Client: A tyrosine sits in the site I care about, with two antibody loops leaning on it. The target is a bacterial SnoaL-like domain-containing protein: MSVETVAKRLVALCREGKYEEAQKELYSKDAESIEPDGLPPGALGNVKGLDAIFEKGKKFQESIEQVHGGEISDPIVAGNWFSCIMTLDVTMKQYGRVNMSEVCVYHVNKDGKIDKEQFFYDVG

My starting antibody Fv is: VH: QVQLQESGPGLVKPSQTLSLTCSFSGFSDFNMFTAIGWIRQPSGKGLEWLAHIGKNDRKEYNPSLKSRLTISKDTSKNQVSLKITSVTAADTAVYFCAHHNLINRAIFYWGQGTLVTVSS VL: DIQMTQSTSSLSASVGDRVTITCRASQSINNNLNWYQQKPGKAVKLLIYYANKLQSGVPSRFSGSGSGTDYTLTISSLQQEDFATYFCQQGYDNPFTFGQGTKLEIK

Co-folded model of the target and the binder:
């Protein structure tokens, strides 16, 4: 699959709320998932491997009380990389209602699989 | 592939409770971003959203009807149910089961609908 | 409740025509506007979500536009299978509300 096809497929699945399905279909087994530096203790961290990525996603969903809405932008593609903006309006079990906004960056390897996801957002 | 099948009584007498069941497949587990709910359409009229239920038993109701509505789910049977109490002729409609996306706040999949007539 | 108005209840057109259907919200809904197609005896089908995002499997002749309170569904070259009723729906606030529908009929 081309990088553009992978990018569009990822965004389409995520827009349907099918995050785990997107990872199963599109990620390599050894994919890395990277968060910003300086996160507080107990926050989601960097992981390697598809099983660890599944568990990070599960922990995130377990921290949510209620989803109020969100948006996922169309992807922007450059070479073997693509990015999108993801926003989510949620009530967190421990923190109340928050608006999350992040730049998501993905690398596609020569086999046409995502082998790196990296998230950028303000810590604080 | 998501599939939704409504089941209902067809005919209900006024003042009774209308009970509807949606059996679903092709989407075995709720996550925090999805819900199943109900929309109705009286004959020759527009669509009216009723309620939905999601993961952790999270419920939303149309405020104008909330006092008469109860939505519930049975995950062991892959079923979502809606009850409407004290029905009148105004509750005669086609009732649709609907798969909601809570991120986009849209209905991504609809059932075929089931007609319920409230008549003496 | 946010009222959704489709000013045209019925519209006649021919195969190959460009058709526009409009929808107005009683307040700004920040692109939380979705379009559906309904045919007798068939399940309702999502066409467009978030004002302009095309649902998977929907033909590219369908497109959505608009912002604030005013939104438009466009069919660029009408096909025989496109004769149906079209509804808009806002997802901005509870309860979700729908326009009354625009029936697209063959001329």
């Amino acid at each position: 699959m081309s990088v553009e096809t992978v990018a569009k497929r990822l965004v389409a699945l995520c827009r349907e709320g099918k995050y785990e399905e997107a990872q199963k279909e599109l990620y390599s087994k050894d994919a890395e998932s990277i968060e910003p530096d300086g996160l507080p203790p107990g926050a989601l961290g960097n992981v390697k491997g598809l099983d660890a990525i599944f568990e990070k996603g599960k922990k995130f969903q377990e921290s949510i009380e209620q989803v109020h809405g969100g948006e996922i932008s169309d992807p922007i593609v450059a070479g073997n990389w693509f990015s999108c903006i993801m926003t989510l309006d949620v009530t967190m079990k421990q923190y109340g209602r928050v608006n999350m906004s992040e730049v998501c960056v993905y690398h596609v390897n020569k086999d046409g699989k995502i082998d790196k996801e990296q998230f950028f957002y303000d810590v604080g | 592939q998501v599939q939704l099948q409504e089941s209902g009584p067809g005919l209900v007498k006024p003042s009774q409770t209308l009970s509807l069941t949606c059996s679903f497949s092709g989407f075995s587990d709720f996550n925090m971003f999805t819900a199943i709910g109900w929309i109705r359409q009286p004959s020759g009229k527009g669509l009216e959203w009723l309620a939905h239920i999601g993961k952790n038993d999270r419920k939303e109701y149309n405020p104008s009807l909330k006092s008469r509505l109860t939505i519930s789910k049975d995950t062991s049977k892959n079923q979502v149910s809606l009850k409407i109490t004290s029905v009148t002729a105004a509750d005669t409609a086609v009732y649709f089961c609907a798969h909601h996306n809570l991120i986009n706040r849209a209905i991504f999949y609809w059932g075929q609908g089931t007609l319920v007539t409230v008549s003496s | 409740d946010i009222q959704m108005t489709q000013s045209t209840s019925s519209l006649s057109a021919s195969v190959g025509d460009r058709v526009t259907i409009t929808c107005r919200a009683s307040q700004s809904i920040n692109n939380n506007l979705n379009w559906y197609q309904q045919k007798p005896g068939k399940a309702v089908k999502l066409l467009i979500y978030y004002a302009n995002k095309l649902q998977s499997g929907v033909p590219s002749r369908f497109s959505g536009s608009g912002s604030g309170t005013d939104y438009t569904l466009t069919i660029s070259s009408l096909q025989q299978e496109d004769f149906a009723t079209y509804f808009c729906q806002q997802g901005y606030d509870n309860p979700f509300t729908f326009g009354q529908g625009t029936k697209l009929e063959i001329k």

Consultant: That is target Y19. HC and LC mark the antibody's heavy and light chains, each numbered sequentially. Every structure and outcome here is a computed view of the interface, not a laboratory measurement.

Client: HC R58 forms a salt bridge with target E65, and HC R105 hydrogen-bonds to the target H68 backbone. Should I expect R58Q with R105Y to leave binding intact, or change it?

Consultant: Change it for the worse, in the prediction. No reliable bound arrangement emerges. Removing positive charge near acidic target residues may hurt, but neither mutation can be blamed separately.

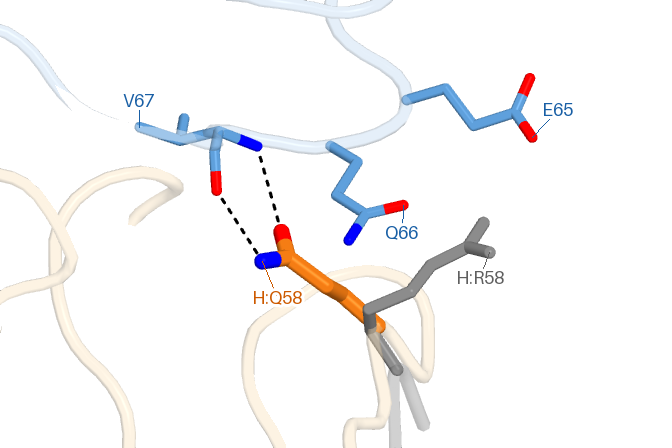
HC R58Q beside target E65, Q66 and V67, with the old side chain gray, the new one orange and the target's residues blue. These views use one predicted model apiece and draw its polar contacts as dashes; the text counts only contacts that most of the models share.

Client: HC N31 hydrogen-bonds to the target G17 backbone, while HC M32 rests against target Q61 and I64. I'm worried N31H with M32Q might wreck binding. Should I be?

Consultant: Yes, binding is predicted to worsen greatly. The antibody's placement becomes uncertain, so contacts cannot show which mutation matters.

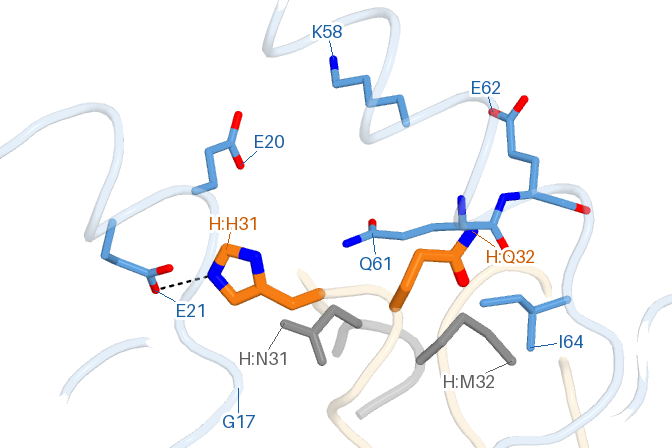
HC N31H and M32Q near target G17, E21, Q61 and I64.

Client: LC N32 has no consistent contact with the target. So if I introduce N32K, does binding go down?

Consultant: No, predicted binding goes up, making this the best design so far. The lysine finds no steady partner either, and HC R58 loses its salt bridge to target E65, so the contacts don't explain the gain.

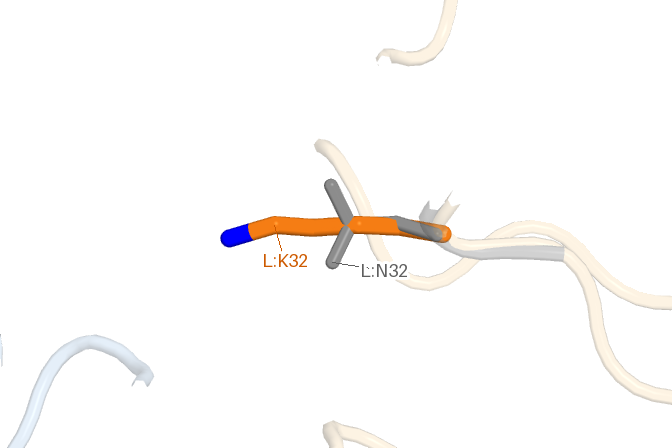
LC N32K, with no target residue close enough to draw.

Client: Keeping that lysine, I return to HC N31 and its bond to target G17. Should I expect N31R to preserve binding, or change it?

Consultant: Change it, much for the worse by prediction. The complex has no trustworthy arrangement. Arginine may be too long to replace asparagine's short reach to the backbone.

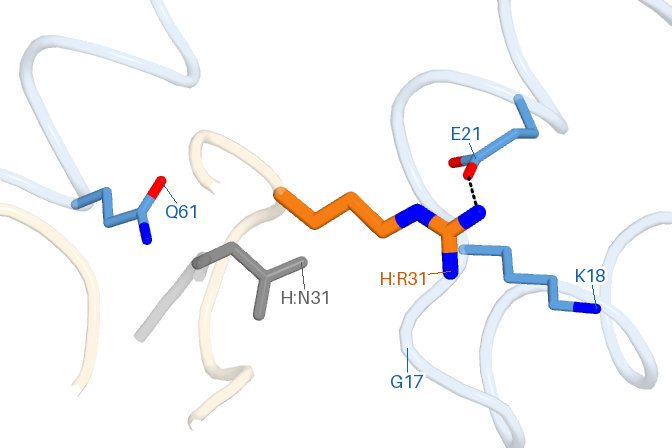
HC N31R near target G17, K18, E21 and Q61.

Client: LC S56 only grazes target A12 and E16. Should I worry that S56H might wreck binding?

Consultant: No, it seems to leave predicted binding alone. Histidine just brushes target E16, suggesting a peripheral position. Serine stays.

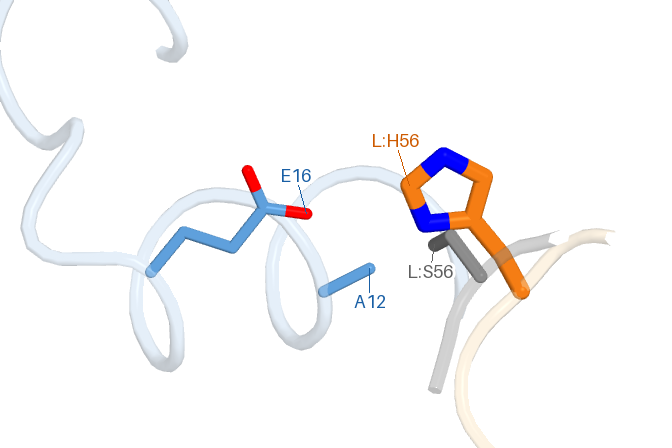
LC S56H beside target A12 and E16.

Client: If I introduce HC N31F, replacing the amide that bonds to target G17 with a ring, does binding go down?

Consultant: Yes, predicted binding drops steeply, and the mutant cannot be placed with confidence. Phenylalanine's side chain cannot make that hydrogen bond, and its bulk probably fits poorly.

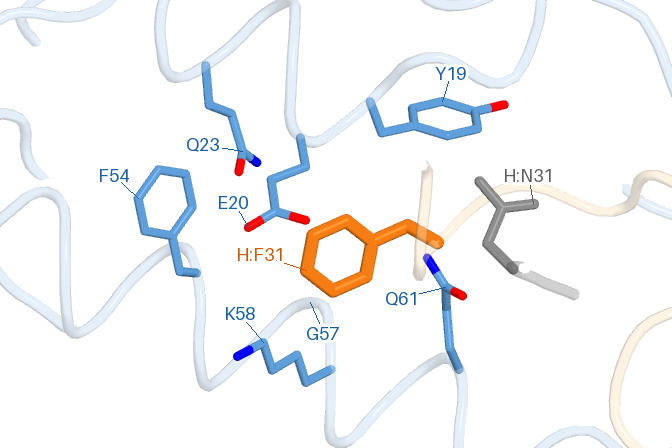
HC N31F, laid onto the earlier design's pose, near target Y19, E20, K58 and Q61.

Client: HC N104 hydrogen-bonds to the backbone of target R15. Should I expect N104I to leave binding intact, or change it?

Consultant: Change it for the better, as modelled, so it joins the best design so far. Isoleucine lies against target R15, whose long carbon stem plausibly suits a nonpolar neighbour. LC K32 and LC Y50 also gain hydrogen bonds to the target backbone, at G70 and I72 respectively.

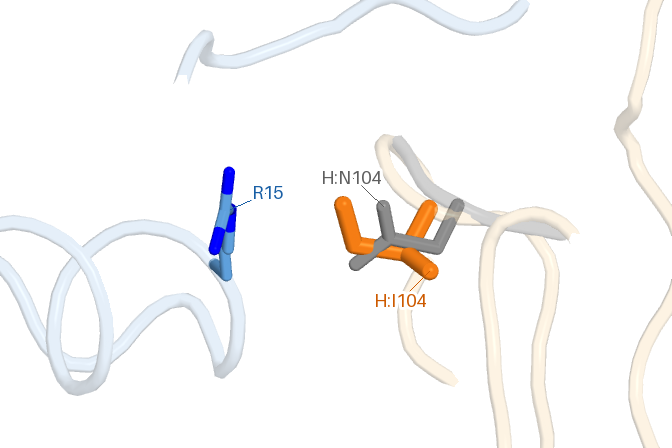
HC N104I beside target R15.

Client: LC K53 forms a salt bridge with target D74 but sits near the positive target R15. I'm worried K53E might wreck binding. Should I be?

Consultant: Yes, binding is predicted to worsen, so lysine stays. Glutamate puts a negative charge beside target D74, probably turning attraction into repulsion. HC I104 also loses its packing against target R15, and HC N101 its bond to the target E16 backbone.

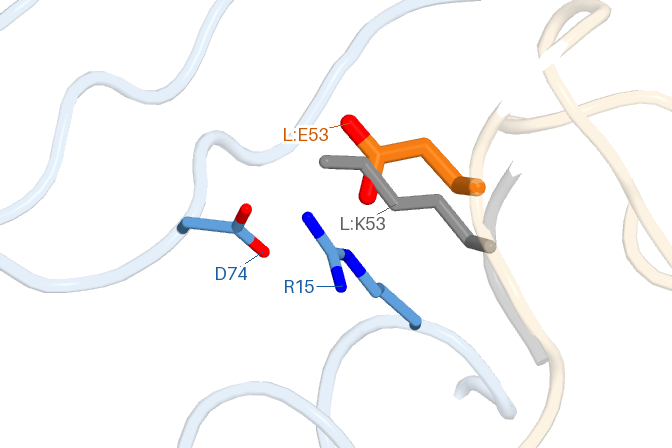
LC K53E with target R15 and D74.

Client: In the best design so far, HC R58 again pairs with target E65 and also bonds to target Q66, while LC K32 bonds to target G70. If I introduce HC R58L with LC K32G, does binding go down?

Consultant: Yes, it drops sharply in the prediction. Leucine hardly reaches target E65 and Q66, and glycine makes no lasting contact. New contacts, from HC S28 to target E21 and HC T34 to target G17, apparently don't compensate. Either mutation, or both, could be responsible.

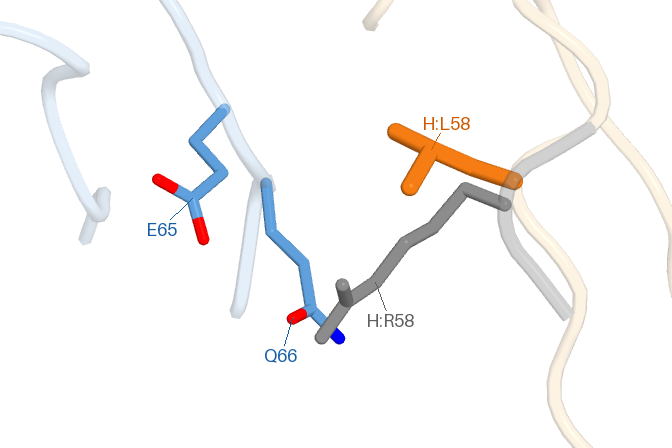
HC R58L beside target E65 and Q66.

Client: Tyrosine can hydrogen-bond, as HC N31 does to target G17. Should I expect N31Y to leave binding intact, or change it?

Consultant: Change it, with a large predicted loss. Tyrosine settles against target E21 instead of bonding to G17, and HC M32 loses its backbone bond to target Q61 while HC F33 loses its packing there. A big ring seems to displace this loop, and new contacts from HC R58 and R105 don't rescue it.

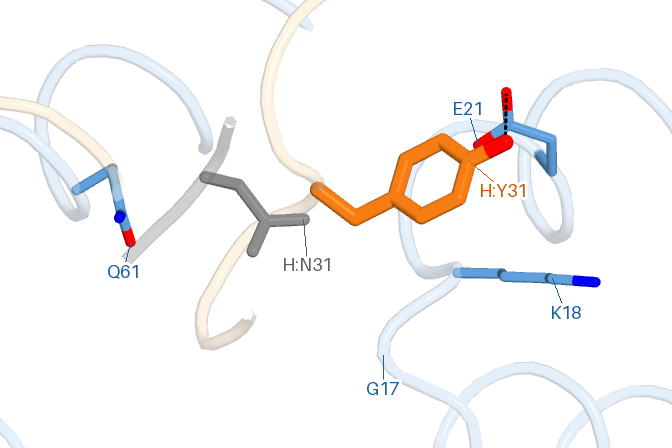
HC N31Y near target G17, K18, E21 and Q61.

Client: HC F33 nestles among target Y19, Q61, I64 and V67, and HC I104 touches target R15. Should I worry about F33R with I104V?

Consultant: Yes, predicted binding is far worse, with no dependable arrangement. I suspect the charge entering a largely hydrophobic patch, though this mutant doesn't separate that from the smaller valine.

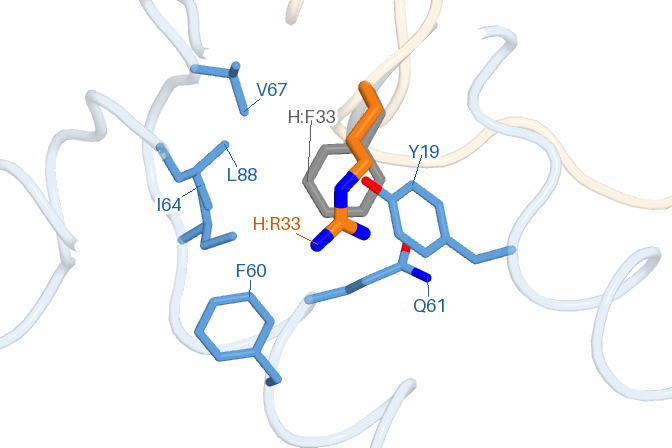
HC F33R among target Y19, F60, Q61, I64, V67 and L88.

Client: HC T34 only skims target E16. So if I introduce T34A, does binding go down?

Consultant: No, predicted binding holds steady, and threonine stays. Alanine has no persistent contact. Some contacts elsewhere disappear, including HC I103 against target L88, but they seem dispensable here.

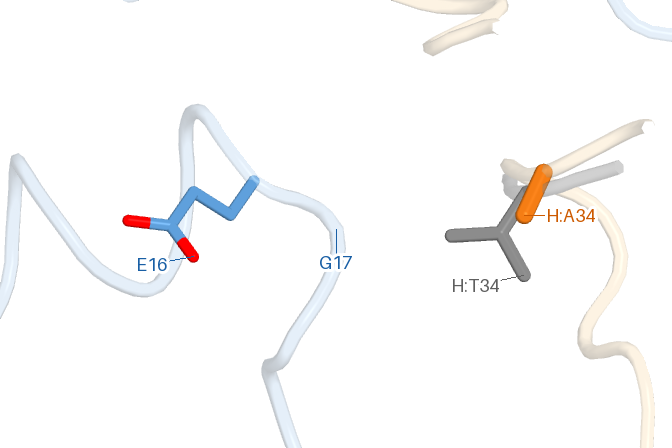
HC T34A beside target E16 and G17.

Client: HC L102 rests on target V67, and HC R105 now lies against target G69. Should I expect L102V with R105L to preserve binding, or change it?

Consultant: Change it, and predicted binding is much weaker. The placement is too uncertain to read contacts. Shorter side chains may fail to reach this target strand, but their separate effects are unknown.

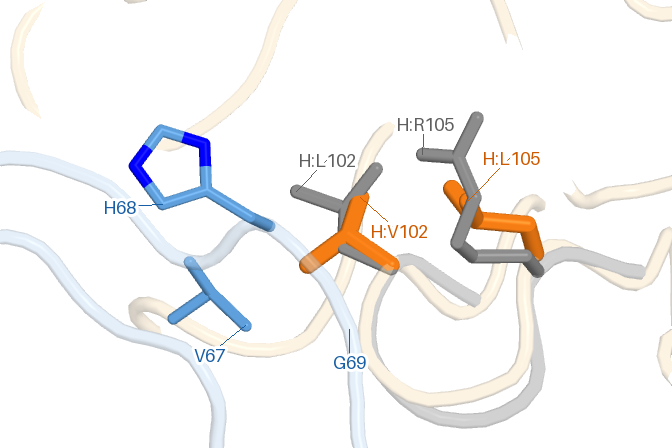
HC L102V and R105L along target V67, H68 and G69.

Client: LC K53 still pairs with target D74, close to target R15. I'm worried K53I might wreck binding. Should I be?

Consultant: No, modelled binding is about the same, and lysine stays. Isoleucine gives up the salt bridge but leans on target R15 without repelling it, which may balance out. Unlike glutamate, it brings no negative charge toward target D74.

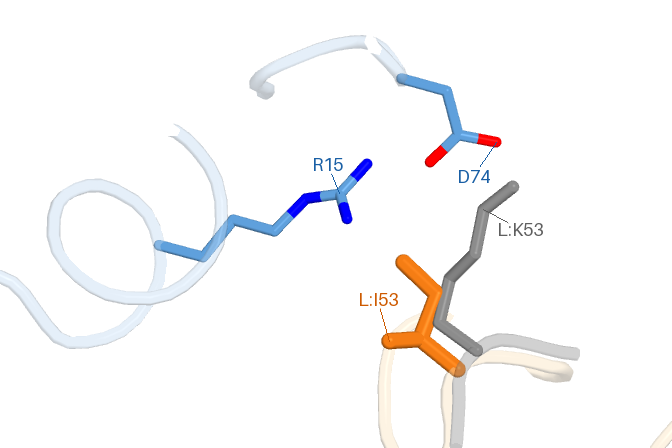
LC K53I with target R15 and D74.

Client: HC M32 touches target Q61 and I64, bonding to Q61 through its backbone, and HC R58 holds target E65 and Q66. If I introduce M32V with R58V, does binding go down?

Consultant: No, predicted binding goes up greatly, and both are kept. HC V32 fits against target Q61, I64 and V67, and HC V58 against target E65 and Q66. HC N56 gains hydrogen bonds to the target backbone at I64 and E65. Compact valines may let the loops settle closer, outweighing the lost polar contacts, though neither earns the credit alone.

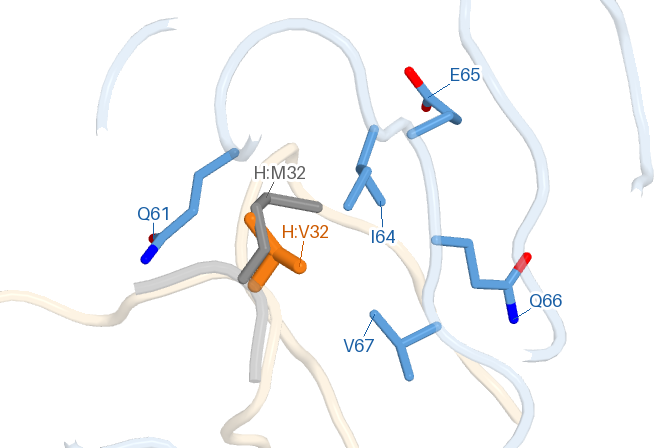
HC M32V near target Q61, I64, E65, Q66 and V67.

Client: Which design comes out best overall?

Consultant: The one carrying HC M32V, R58V and N104I with LC N32K. It is predicted to bind far better than the start, with a confidently modelled interface. Its sequence is: VH: QVQLQESGPGLVKPSQTLSLTCSFSGFSDFNVFTAIGWIRQPSGKGLEWLAHIGKNDVKEYNPSLKSRLTISKDTSKNQVSLKITSVTAADTAVYFCAHHNLIIRAIFYWGQGTLVTVSS VL: DIQMTQSTSSLSASVGDRVTITCRASQSINNKLNWYQQKPGKAVKLLIYYANKLQSGVPSRFSGSGSGTDYTLTISSLQQEDFATYFCQQGYDNPFTFGQGTKLEIK

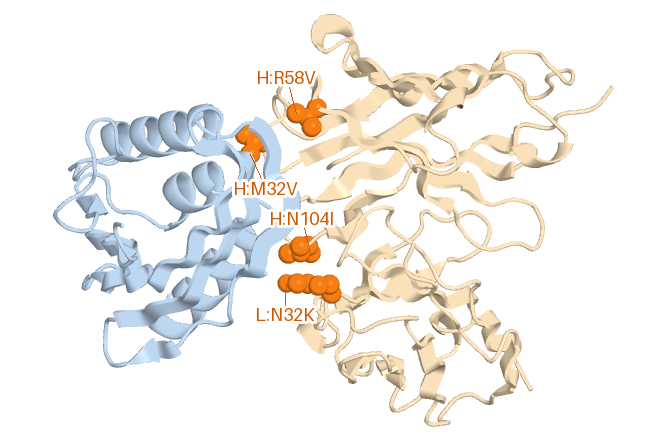
The whole final complex, with the target pale blue, the antibody pale orange and side chains that differ from the start as orange spheres.

Client: So what does this target want from a binder?

Consultant: The predictions favor nonpolar packing combined with hydrogen bonds to exposed target backbone. The aromatic HC F33 and aliphatic HC V32, L102 and I103 cover the patch around target Y19, I64 and V67. The small amides of HC N31, N56 and N101 bond to backbone, HC I103 pairs backbone to backbone with target G70, and the long HC R105 reaches the target H68 backbone.

They also favor valines together at HC 32 and 58, isoleucine at HC 104, although its contact with target R15 doesn't persist in the final model, and lysine at LC 32, which ends up in a salt bridge with target E71. LC 53 accepts lysine or isoleucine, LC 56 tolerates histidine, and HC 34 tolerates alanine.

They argue against bulky replacements for HC N31 and negative charge beside target D74. Charge at HC 33, shorter side chains at HC 102 and 105, and glycine at LC 32 also look risky, though that evidence comes only from paired mutations.